# Varying a minibinder against a Gordonia CinA-domain protein

The target is a CinA C-terminal domain-containing protein from Gordonia, and the sequence used may be just one domain of it.

Target sequence: MSDVTDFSETCARLADAIVEQGVHVAVAESLTGGNLASELSKAPQAGDWFRGGVIAYHEDVKFGLLEVPEGPVVSETAARAMVATTARLFDAEIVVAVTGEAGPEPDEAAPGTVWFGLDHRGRVSATRKEFDGEPEDVLAQTIAYSLELIESCLR

Starting binder, 81 residues: GKLRRRIERGLKIFQRMAEVARKYPKMKKSFEESAELVREMLEELDKSSGDDDEETEEIRKLKRKLKRKLKRDFGVIQVNL

The predicted pose of the binder on its target:
């Protein structure tokens, strides 16, 4: 039984596949505040395959660095821009971007709303999720789904 | 070696960041300064007479300086070197 906040076994499995395939990973985070990058950085051989990431918690980083159009930042458009730009910046074959509302207060979206961007070898997609729970539960589920997206590129 | 390739990759990343941030002068300047620090790391590697994998104290010092600069200027940007 895995702890929903213990990602070490999942990251080790991802690292094995990533190393075997010779690909690279980068991330763009907002609500997760660097915790996704932290989990990936701890994985085996991460120095060889994890290129790093951007913590775009403040809108200025989303607009100025990640090419998000000025306007809503919890949106399909924002997630697609974040992930596509991050892939170009870091020259990575697999990129995940996350932007969302962990709560407890709503802002652009209801608490638990998270948009994910995925860029796999230049193919960009976006998915919206509505997670239940307290902000810490939303953050853990966001990290878990991000790792699932990365894994989906390795199968 | 691996260290040189990582540092060269990092230089390219900061150069790209500066180009993307062209409409944001303070951000662009910060990334240009970050790229210069990474370039100094490459110069330190060159002083090792071709030993691409030796992380000297000077390189570690430059990495710490870069990390402090990024934290001061942006909060959190991570480029693995």
């Amino acid at each position: 039984m895995s702890d929903v906040t213990d990602f070490s076994e999942t990251c080790a499995r991802l690292a094995d596949a990533i190393v075997e395939q010779g690909v690279h990973v980068a991330v763009a985070e907002s609500l997760t505040g660097g915790n996704l990058a932290s989990e990936l950085s701890k994985a085996p051989q991460a120095g060889d395959w994890f290129r790093g990431g951007v913590i775009a918690y403040h809108e200025d980083v989303k607009f100025g660095l990640l090419e998000v159009p000025e306007g809503p930042v919890v949106s399909e458009t924002a997630a697609r821009a974040m992930v596509a730009t991050t892939a170009r910046l870091f020259d990575a074959e697999i990129v995940v971007a996350v932007t969302g509302e962990a709560g407890p207060e709503p802002d652009e979206a209801a608490p638990g709303t998270v948009w994910f961007g995925l860029d796999h070898r230049g193919r960009v997609s976006a998915t919206r999720k509505e997670f239940d729970g307290e902000p810490e539960d939303v953050l853990a589920q966001t990290i878990a789904y991000s790792l699932e997206l990365i894994e989906s590129c390795l199968r | 070696g691996k260290l040189r390739r990582r540092i060269e990759r990092g230089l390219k990343i900061f150069q790209r960041m500066a180009e993307v941030a062209r409409k944001y002068p303070k951000m662009k300047k910060s990334f240009e300064e970050s790229a210069e620090l990474v370039r100094e790391m490459l110069e330190e590697l060159d002083k090792s007479s071709g030993d691409d994998d030796e992380e000297t104290e000077e390189i570690r010092k430059l990495k710490r300086k870069l990390k402090r600069k990024l934290k001061r200027d942006f909060g959190v940007i991570q480029v693995n070197l």

The site on the target combines a strand running from Gly53 to Ile55, a hydrophobic patch formed by Leu65, Leu89 and Phe90, and charged neighbors including Asp48, Arg51, Glu70 and Arg88. The binder lays its first two helices across this surface and pairs its C-terminal strand with the target's strand.

All structures and outcomes here come from prediction, and none is a laboratory measurement. Each mutant is built on, and compared with, the current lead, which is initially the starting binder.

## A21Y/V76N

With A21Y/V76N, predicted binding is sharply reduced, and the mutant cannot be placed reliably. The binder's Val76 normally rests against target Ile55 and pairs with its backbone, while Ala21 only grazes target Gly64. A polar asparagine may suit Ile55 poorly, or tyrosine may be too large for the space alanine occupies.

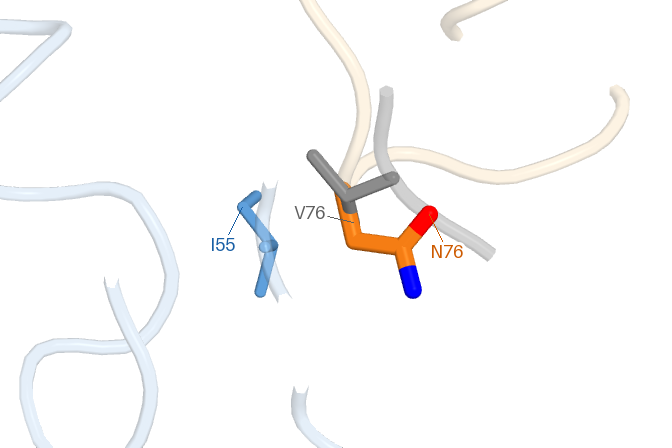
V76N beside target Ile55, with the old side chain in gray, the new one in orange and target residues in blue. Dashes in these pictures mark polar contacts in a single prediction; only those that persist from model to model count as bonds in the text.

## A21N/Q78V

A21N/Q78V sends computed binding far down, again without a dependable binding mode. In the lead, the binder's Gln78 hydrogen-bonds to target Ser41 and pairs with the backbone of Gly53. Valine can still form a strand but has no polar tip. Asparagine at 21 adds bulk and polarity, so either replacement could be responsible.

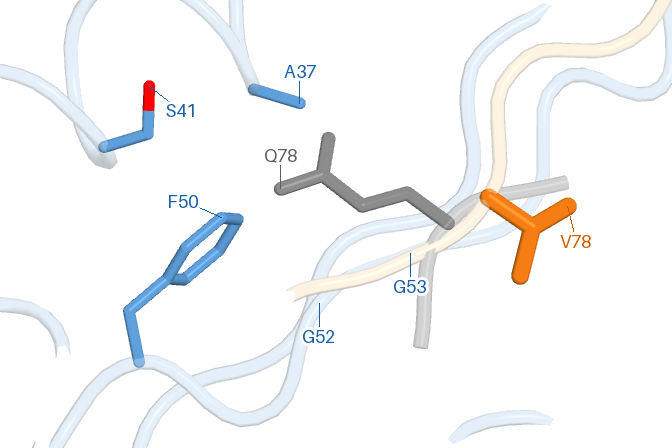
Q78V with target Ser41, Phe50, Gly52 and Gly53.

## M17K/N80G

For M17K/N80G, the modelled interface deteriorates so badly that the binder's position is uncertain. Its Met17 ordinarily lies among target Leu65, Leu89 and Phe90, where burying a lysine charge should be costly. Glycine also removes the Asn80 side chain, which hydrogen-bonds to the backbone of target Phe50.

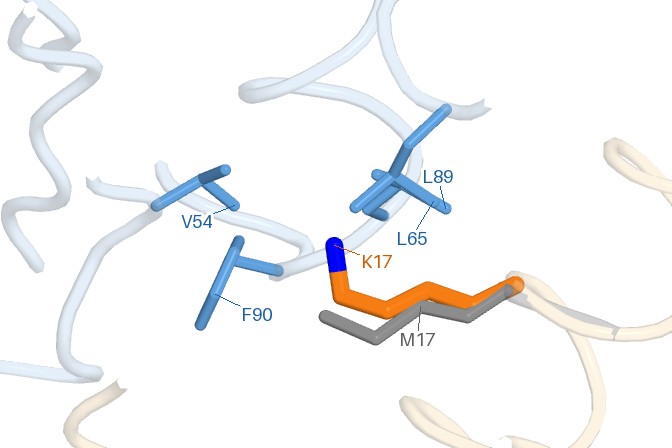
M17K, superimposed on the earlier design's pose, with target Leu65, Leu89 and Phe90.

## E54V/V76I

E54V/V76I leaves predicted binding essentially unchanged. The binder's loop position 54 makes no lasting target contact with either side chain. Ile76 keeps both the backbone pairing and the packing with target Ile55, as one might expect of another branched hydrophobic residue. The starting binder remains the current lead.

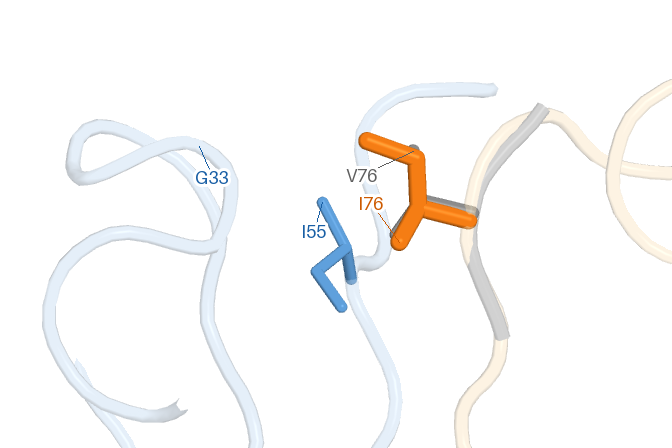
V76I with target Gly33 and Ile55.

## R9Q/R16F

R9Q/R16F brings a large drop in computed binding. Gln9 still touches target Arg51 and no longer places a positive charge beside it, which looks harmless. Phe16 lies against target Arg88 and Leu89, but cannot donate the hydrogen bond that Arg16 makes to the Leu89 backbone. That loss is a plausible cause, though the replacements are not separated.

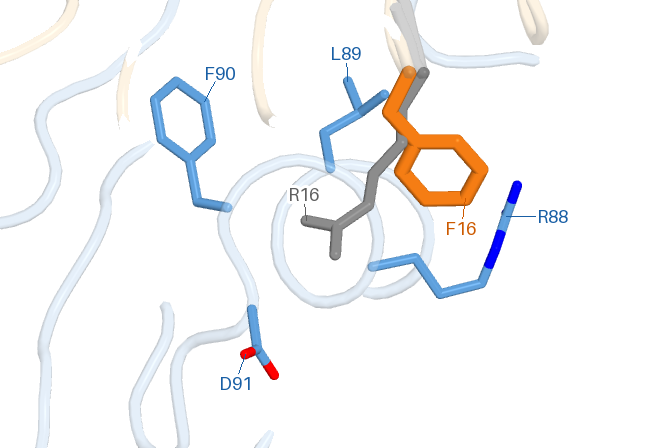
R16F with target Arg88, Leu89, Phe90 and Asp91.

## Y24G/Q78N

In Y24G/Q78N, predicted binding is greatly reduced. The binder's Tyr24 covers target Gly64 and hydrogen-bonds to Glu70, whereas glycine makes no sustained contact. Asn78 preserves the backbone pairing with target Gly53 but loses the bond to Ser41, presumably because it is shorter than glutamine. The binder thus gives up contacts in two separate places.

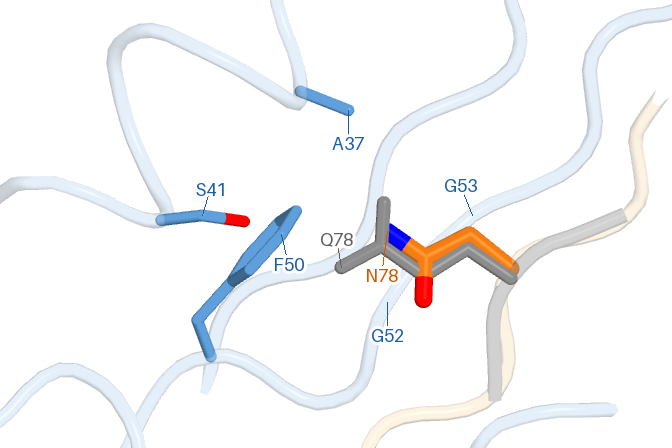
Q78N with target Ser41, Phe50, Gly52 and Gly53.

## R6Y/F31Y

Computed binding for R6Y/F31Y holds about level. Like the arginine before it, Tyr6 lies against target Gly47 and bonds to its backbone, and a hydrogen bond to Asp48 replaces the salt bridge. Tyr31 stays on target Leu65, and the binder's Met27 now reaches target Asp60. The old roles seem adequately filled, but the pair is not carried forward.

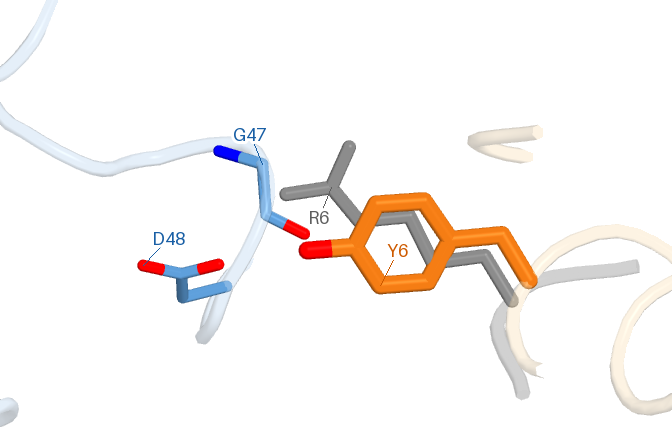
R6Y with target Gly47 and Asp48.

## Y24P/M27Q

With Y24P/M27Q, the modelled interface deteriorates severely and no trustworthy arrangement emerges. Proline cannot supply Tyr24's hydrogen bond to target Glu70, and it constrains the binder's loop. Glutamine puts a polar amide where Met27 meets target Gly64 and Leu65. Either could unsettle this end of the interface.

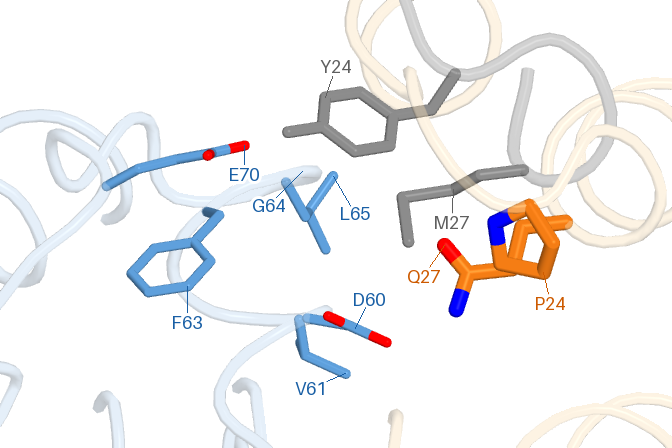
Y24P/M27Q with target Gly64, Leu65, Glu70 and their neighbors.

## R16K/M27I

R16K/M27I lowers computed binding steeply. Lys16 stays against target Leu89, but its hydrogen bond moves from that residue's backbone to Arg88's. Ile27 only skims target Asp60 and Gly64 and leaves Leu65 altogether. Both replacements look conservative, yet preserving charge or hydrophobicity does not guarantee the same reach.

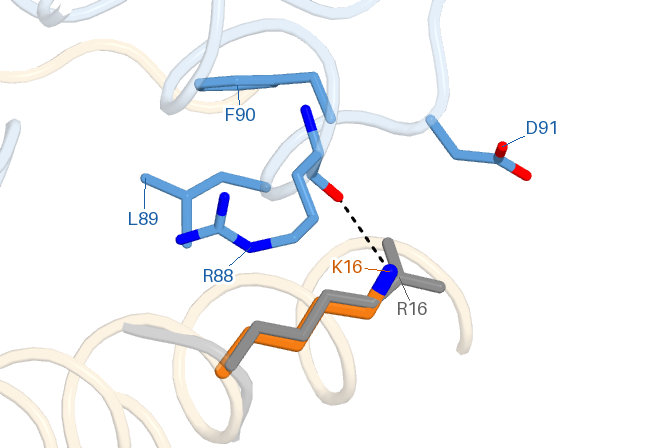
R16K with target Arg88, Leu89, Phe90 and Asp91.

## A21G/M27I

Predicted binding is reduced with A21G/M27I, though less drastically. Gly21 brushes target Gly64 as alanine does, and the binder's Val20 gains contact with target Leu89. Ile27 sits on Gly64 but again misses Leu65, suggesting that its branched side chain cannot follow methionine's path. Glycine may also weaken the first helix.

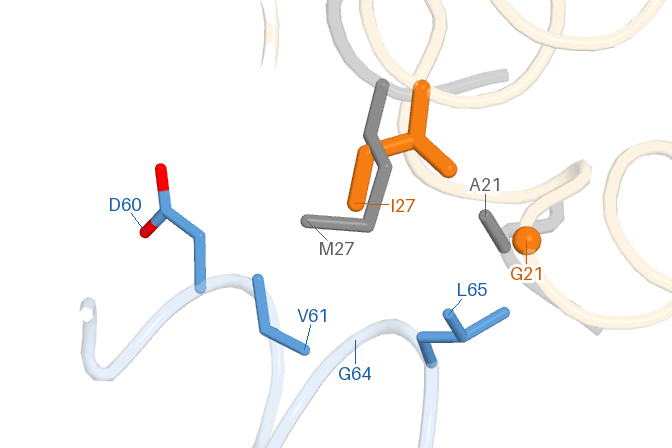
A21G/M27I with target Asp60, Val61, Gly64 and Leu65.

## M17W/N80M

M17W/N80M makes the modelled interface deteriorate markedly, leaving the binder without a clear placement. Tryptophan is hydrophobic, but may be too broad and rigid for Met17's place among target Leu65, Leu89 and Phe90. Methionine at 80 also lacks the amide that bonds to the backbone of target Phe50.

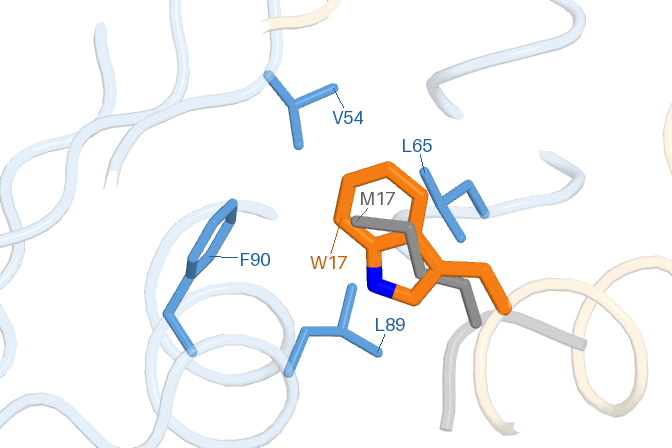
M17W with target Val54, Leu65, Leu89 and Phe90.

## R9H/M17Q

For R9H/M17Q, computed binding goes down heavily, and the model settles on no convincing complex. Glutamine is close to methionine in length but brings polarity into the target's hydrophobic patch, so size alone is probably not enough at 17. Histidine replaces the arginine beside target Arg51, and its share of the loss is unknown.

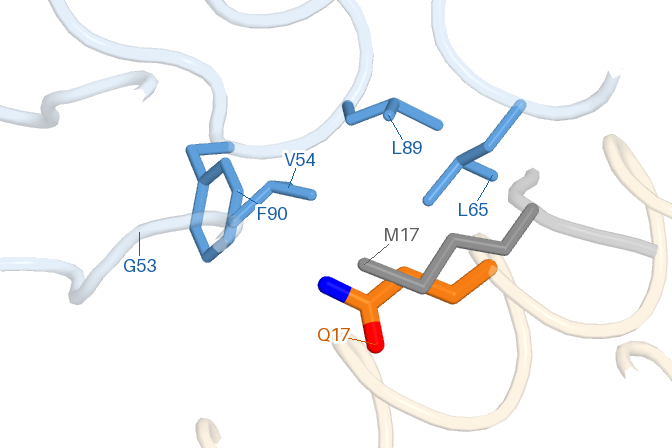
M17Q with target Leu65, Leu89, Phe90 and the nearby strand residues Gly53 and Val54.

## M17L/F31M

M17L/F31M leaves predicted binding much reduced. Leu17 retains target Leu65 and Leu89 but no longer touches Phe90, and Met31 loses the contact Phe31 makes with Leu65. A new salt bridge from binder Arg16 to target Asp91 does not make up the difference. Both new side chains are nonpolar, so the patch appears to select for shape too.

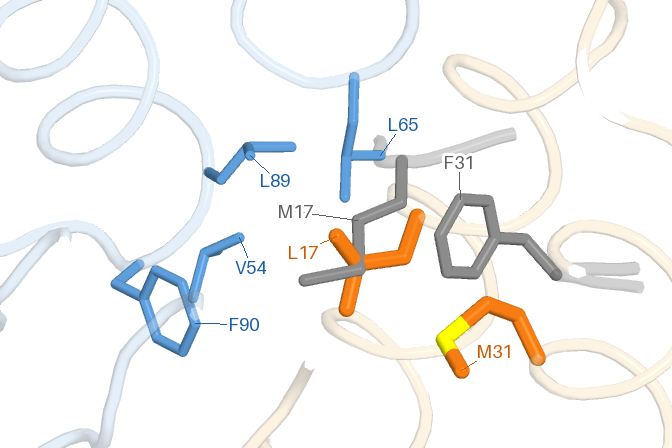
M17L/F31M with target Val54, Leu65, Leu89 and Phe90.

## R9D/M27F

With R9D/M27F, computed binding goes down. Asp9 turns the like-charge pairing with target Arg51 into a salt bridge, while binder Arg16 gains a bond to the target's Arg88 backbone and Val20 reaches Leu89. Phe27, however, lies on target Asp60 and Gly64 and loses Leu65, as isoleucine does. That may outweigh the gains, although aspartate is not tested alone.

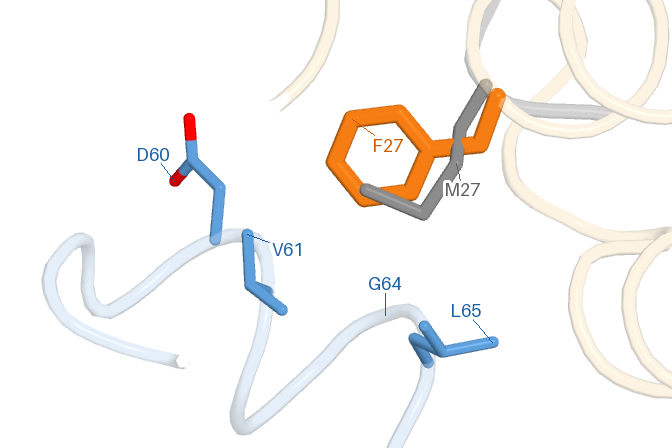
M27F with target Asp60, Val61, Gly64 and Leu65.

## R9M/I13Y

The modelled interface of R9M/I13Y deteriorates greatly, and its geometry cannot be trusted. The binder's Ile13 normally sits against target Phe90, where a longer, hydroxyl-bearing tyrosine may not fit. Methionine removes the charge next to target Arg51, with an effect that cannot be read separately.

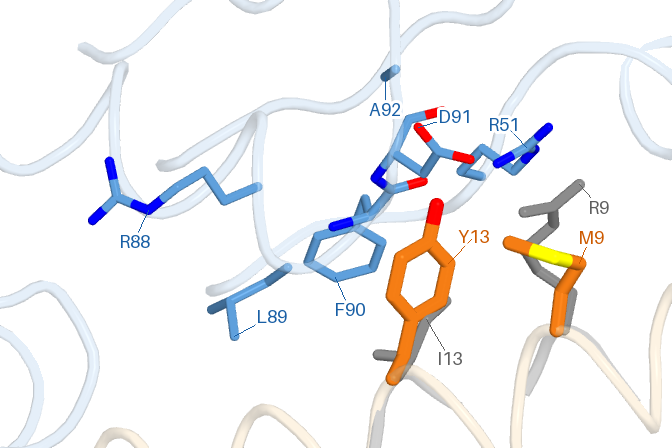
R9M/I13Y, superimposed on the earlier design's pose, with target Arg51 and residues Arg88 to Ala92.

## V20T/Q78Y

With V20T/Q78Y, predicted binding is improved. Thr20, similar in shape to valine, keeps its contacts with target Leu65 and Glu67 and adds a hydrogen bond to Arg88. Tyr78 gives up the bond to target Ser41 but keeps the Gly53 pairing and lays its ring against Phe50 and Gly52. An exposed glycine suits a flat ring, and this extra packing is something the shorter valine and asparagine probably cannot offer.

The binder's Met27 also reaches target Asp60 and Val61, and Asn80 bonds to the target's Ala46 backbone. The credit belongs to the pair, and this mutant becomes the current lead.

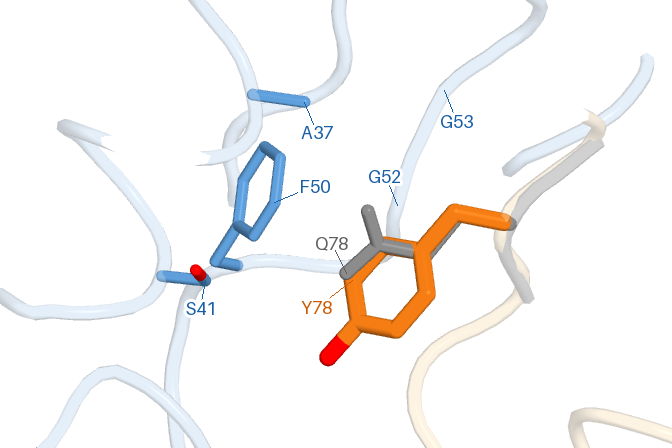
Q78Y with target Ser41, Phe50, Gly52 and Gly53.

## M17E/M27L

Adding M17E/M27L drives computed binding far down, with no reliable docking. Glutamate brings a negative charge to target Leu65, Leu89 and Phe90, which is likely as awkward as lysine's positive one. Leucine may also fail to span the lead's Met27 contacts with target Asp60, Val61, Gly64 and Leu65.

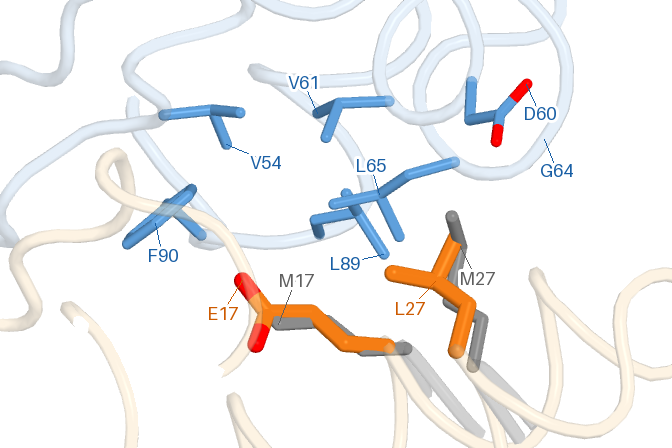
M17E/M27L with target Asp60, Val61, Gly64, Leu65, Leu89 and Phe90.

## S34A/F74I

On adding S34A/F74I, the modelled interface improves. Binder position 34 has no persistent target contact before or after. Phe74 lightly touches target Ile55, His58 and Val61, Ile74 grazes only Val61, and binder Met27 loses its contacts with Asp60 and Val61. The contacts do not explain the gain. Alanine may stabilize the second helix, or isoleucine may fit the binder better. Both are kept in the current lead.

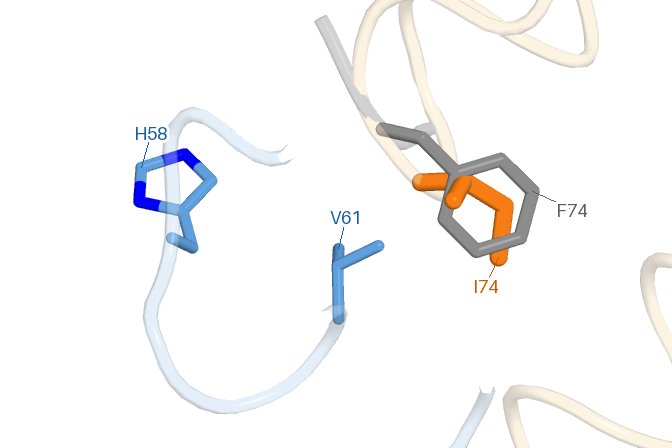
F74I with target His58 and Val61.

## R9W/V76I

R9W/V76I reduces predicted binding. Trp9 touches target Phe90 as well as Arg51, and Ile76 keeps the usual packing and backbone pairing with target Ile55. Since V76I is tolerated in an earlier background, suspicion falls on tryptophan, though the contacts show no obvious defect. The current lead stays as it is.

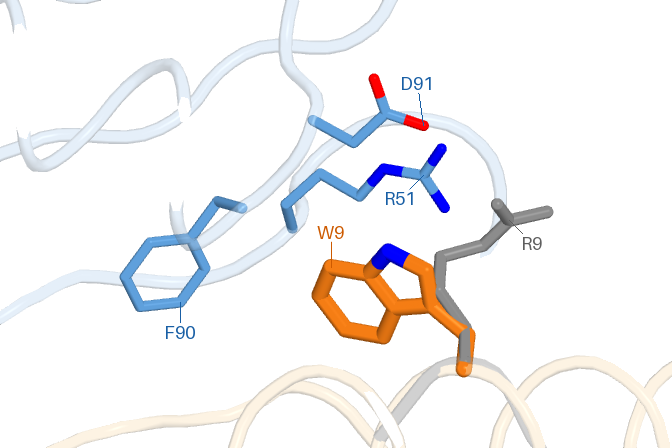
R9W with target Arg51, Phe90 and Asp91.

## The resulting design

The best design overall carries V20T/S34A/F74I/Q78Y. Its predicted binding is greatly improved over the start, and its interface is modelled with confidence.

Final sequence: GKLRRRIERGLKIFQRMAETARKYPKMKKSFEEAAELVREMLEELDKSSGDDDEETEEIRKLKRKLKRKLKRDIGVIYVNL

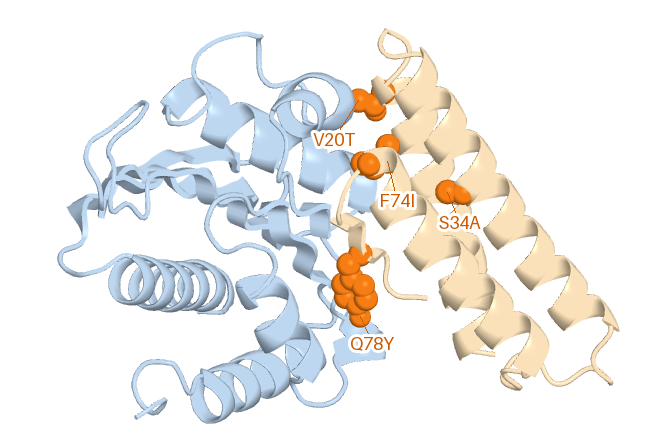
The whole final complex, with the target in pale blue, the binder in pale orange and side chains that differ from the start as orange spheres.

## What this target wants from a binder

The predictions favor closely fitted nonpolar side chains over the target's Leu65, Leu89 and Phe90. Binder Met17 spans the patch, supported by Ile13 and Val79 at Phe90 and by Met27 and an aromatic residue at 31 on Leu65. Every mutant that replaces either methionine fares worse, although each also carries another replacement.

They also favor a binder strand paired with the target's backbone at Ile55, Gly53 and Arg51. This strand does well with valine or isoleucine at 76, tyrosine at 78 against target Phe50 and Gly52, and asparagine at 80 to bond with nearby backbone.

Around the rim, the preferred side chains combine packing with hydrogen bonding: binder Arg16 at target Leu89, Thr20 at Arg88, Tyr24 at Glu70, and arginine or tyrosine at 6 beside Gly47 and Asp48. Binder Lys2 adds a salt bridge to Asp48. Alanine at 34 and isoleucine at 74 are favored as a pair, for reasons that remain unclear.

On this evidence, avoid charge, polarity or extra bulk at binder position 17, side chains at 27 that lose target Leu65, and moving away from Ile13, Ala21 or Tyr24. Arg9 looks like an easy repair because it sits beside target Arg51, yet no mutant that changes it improves predicted binding.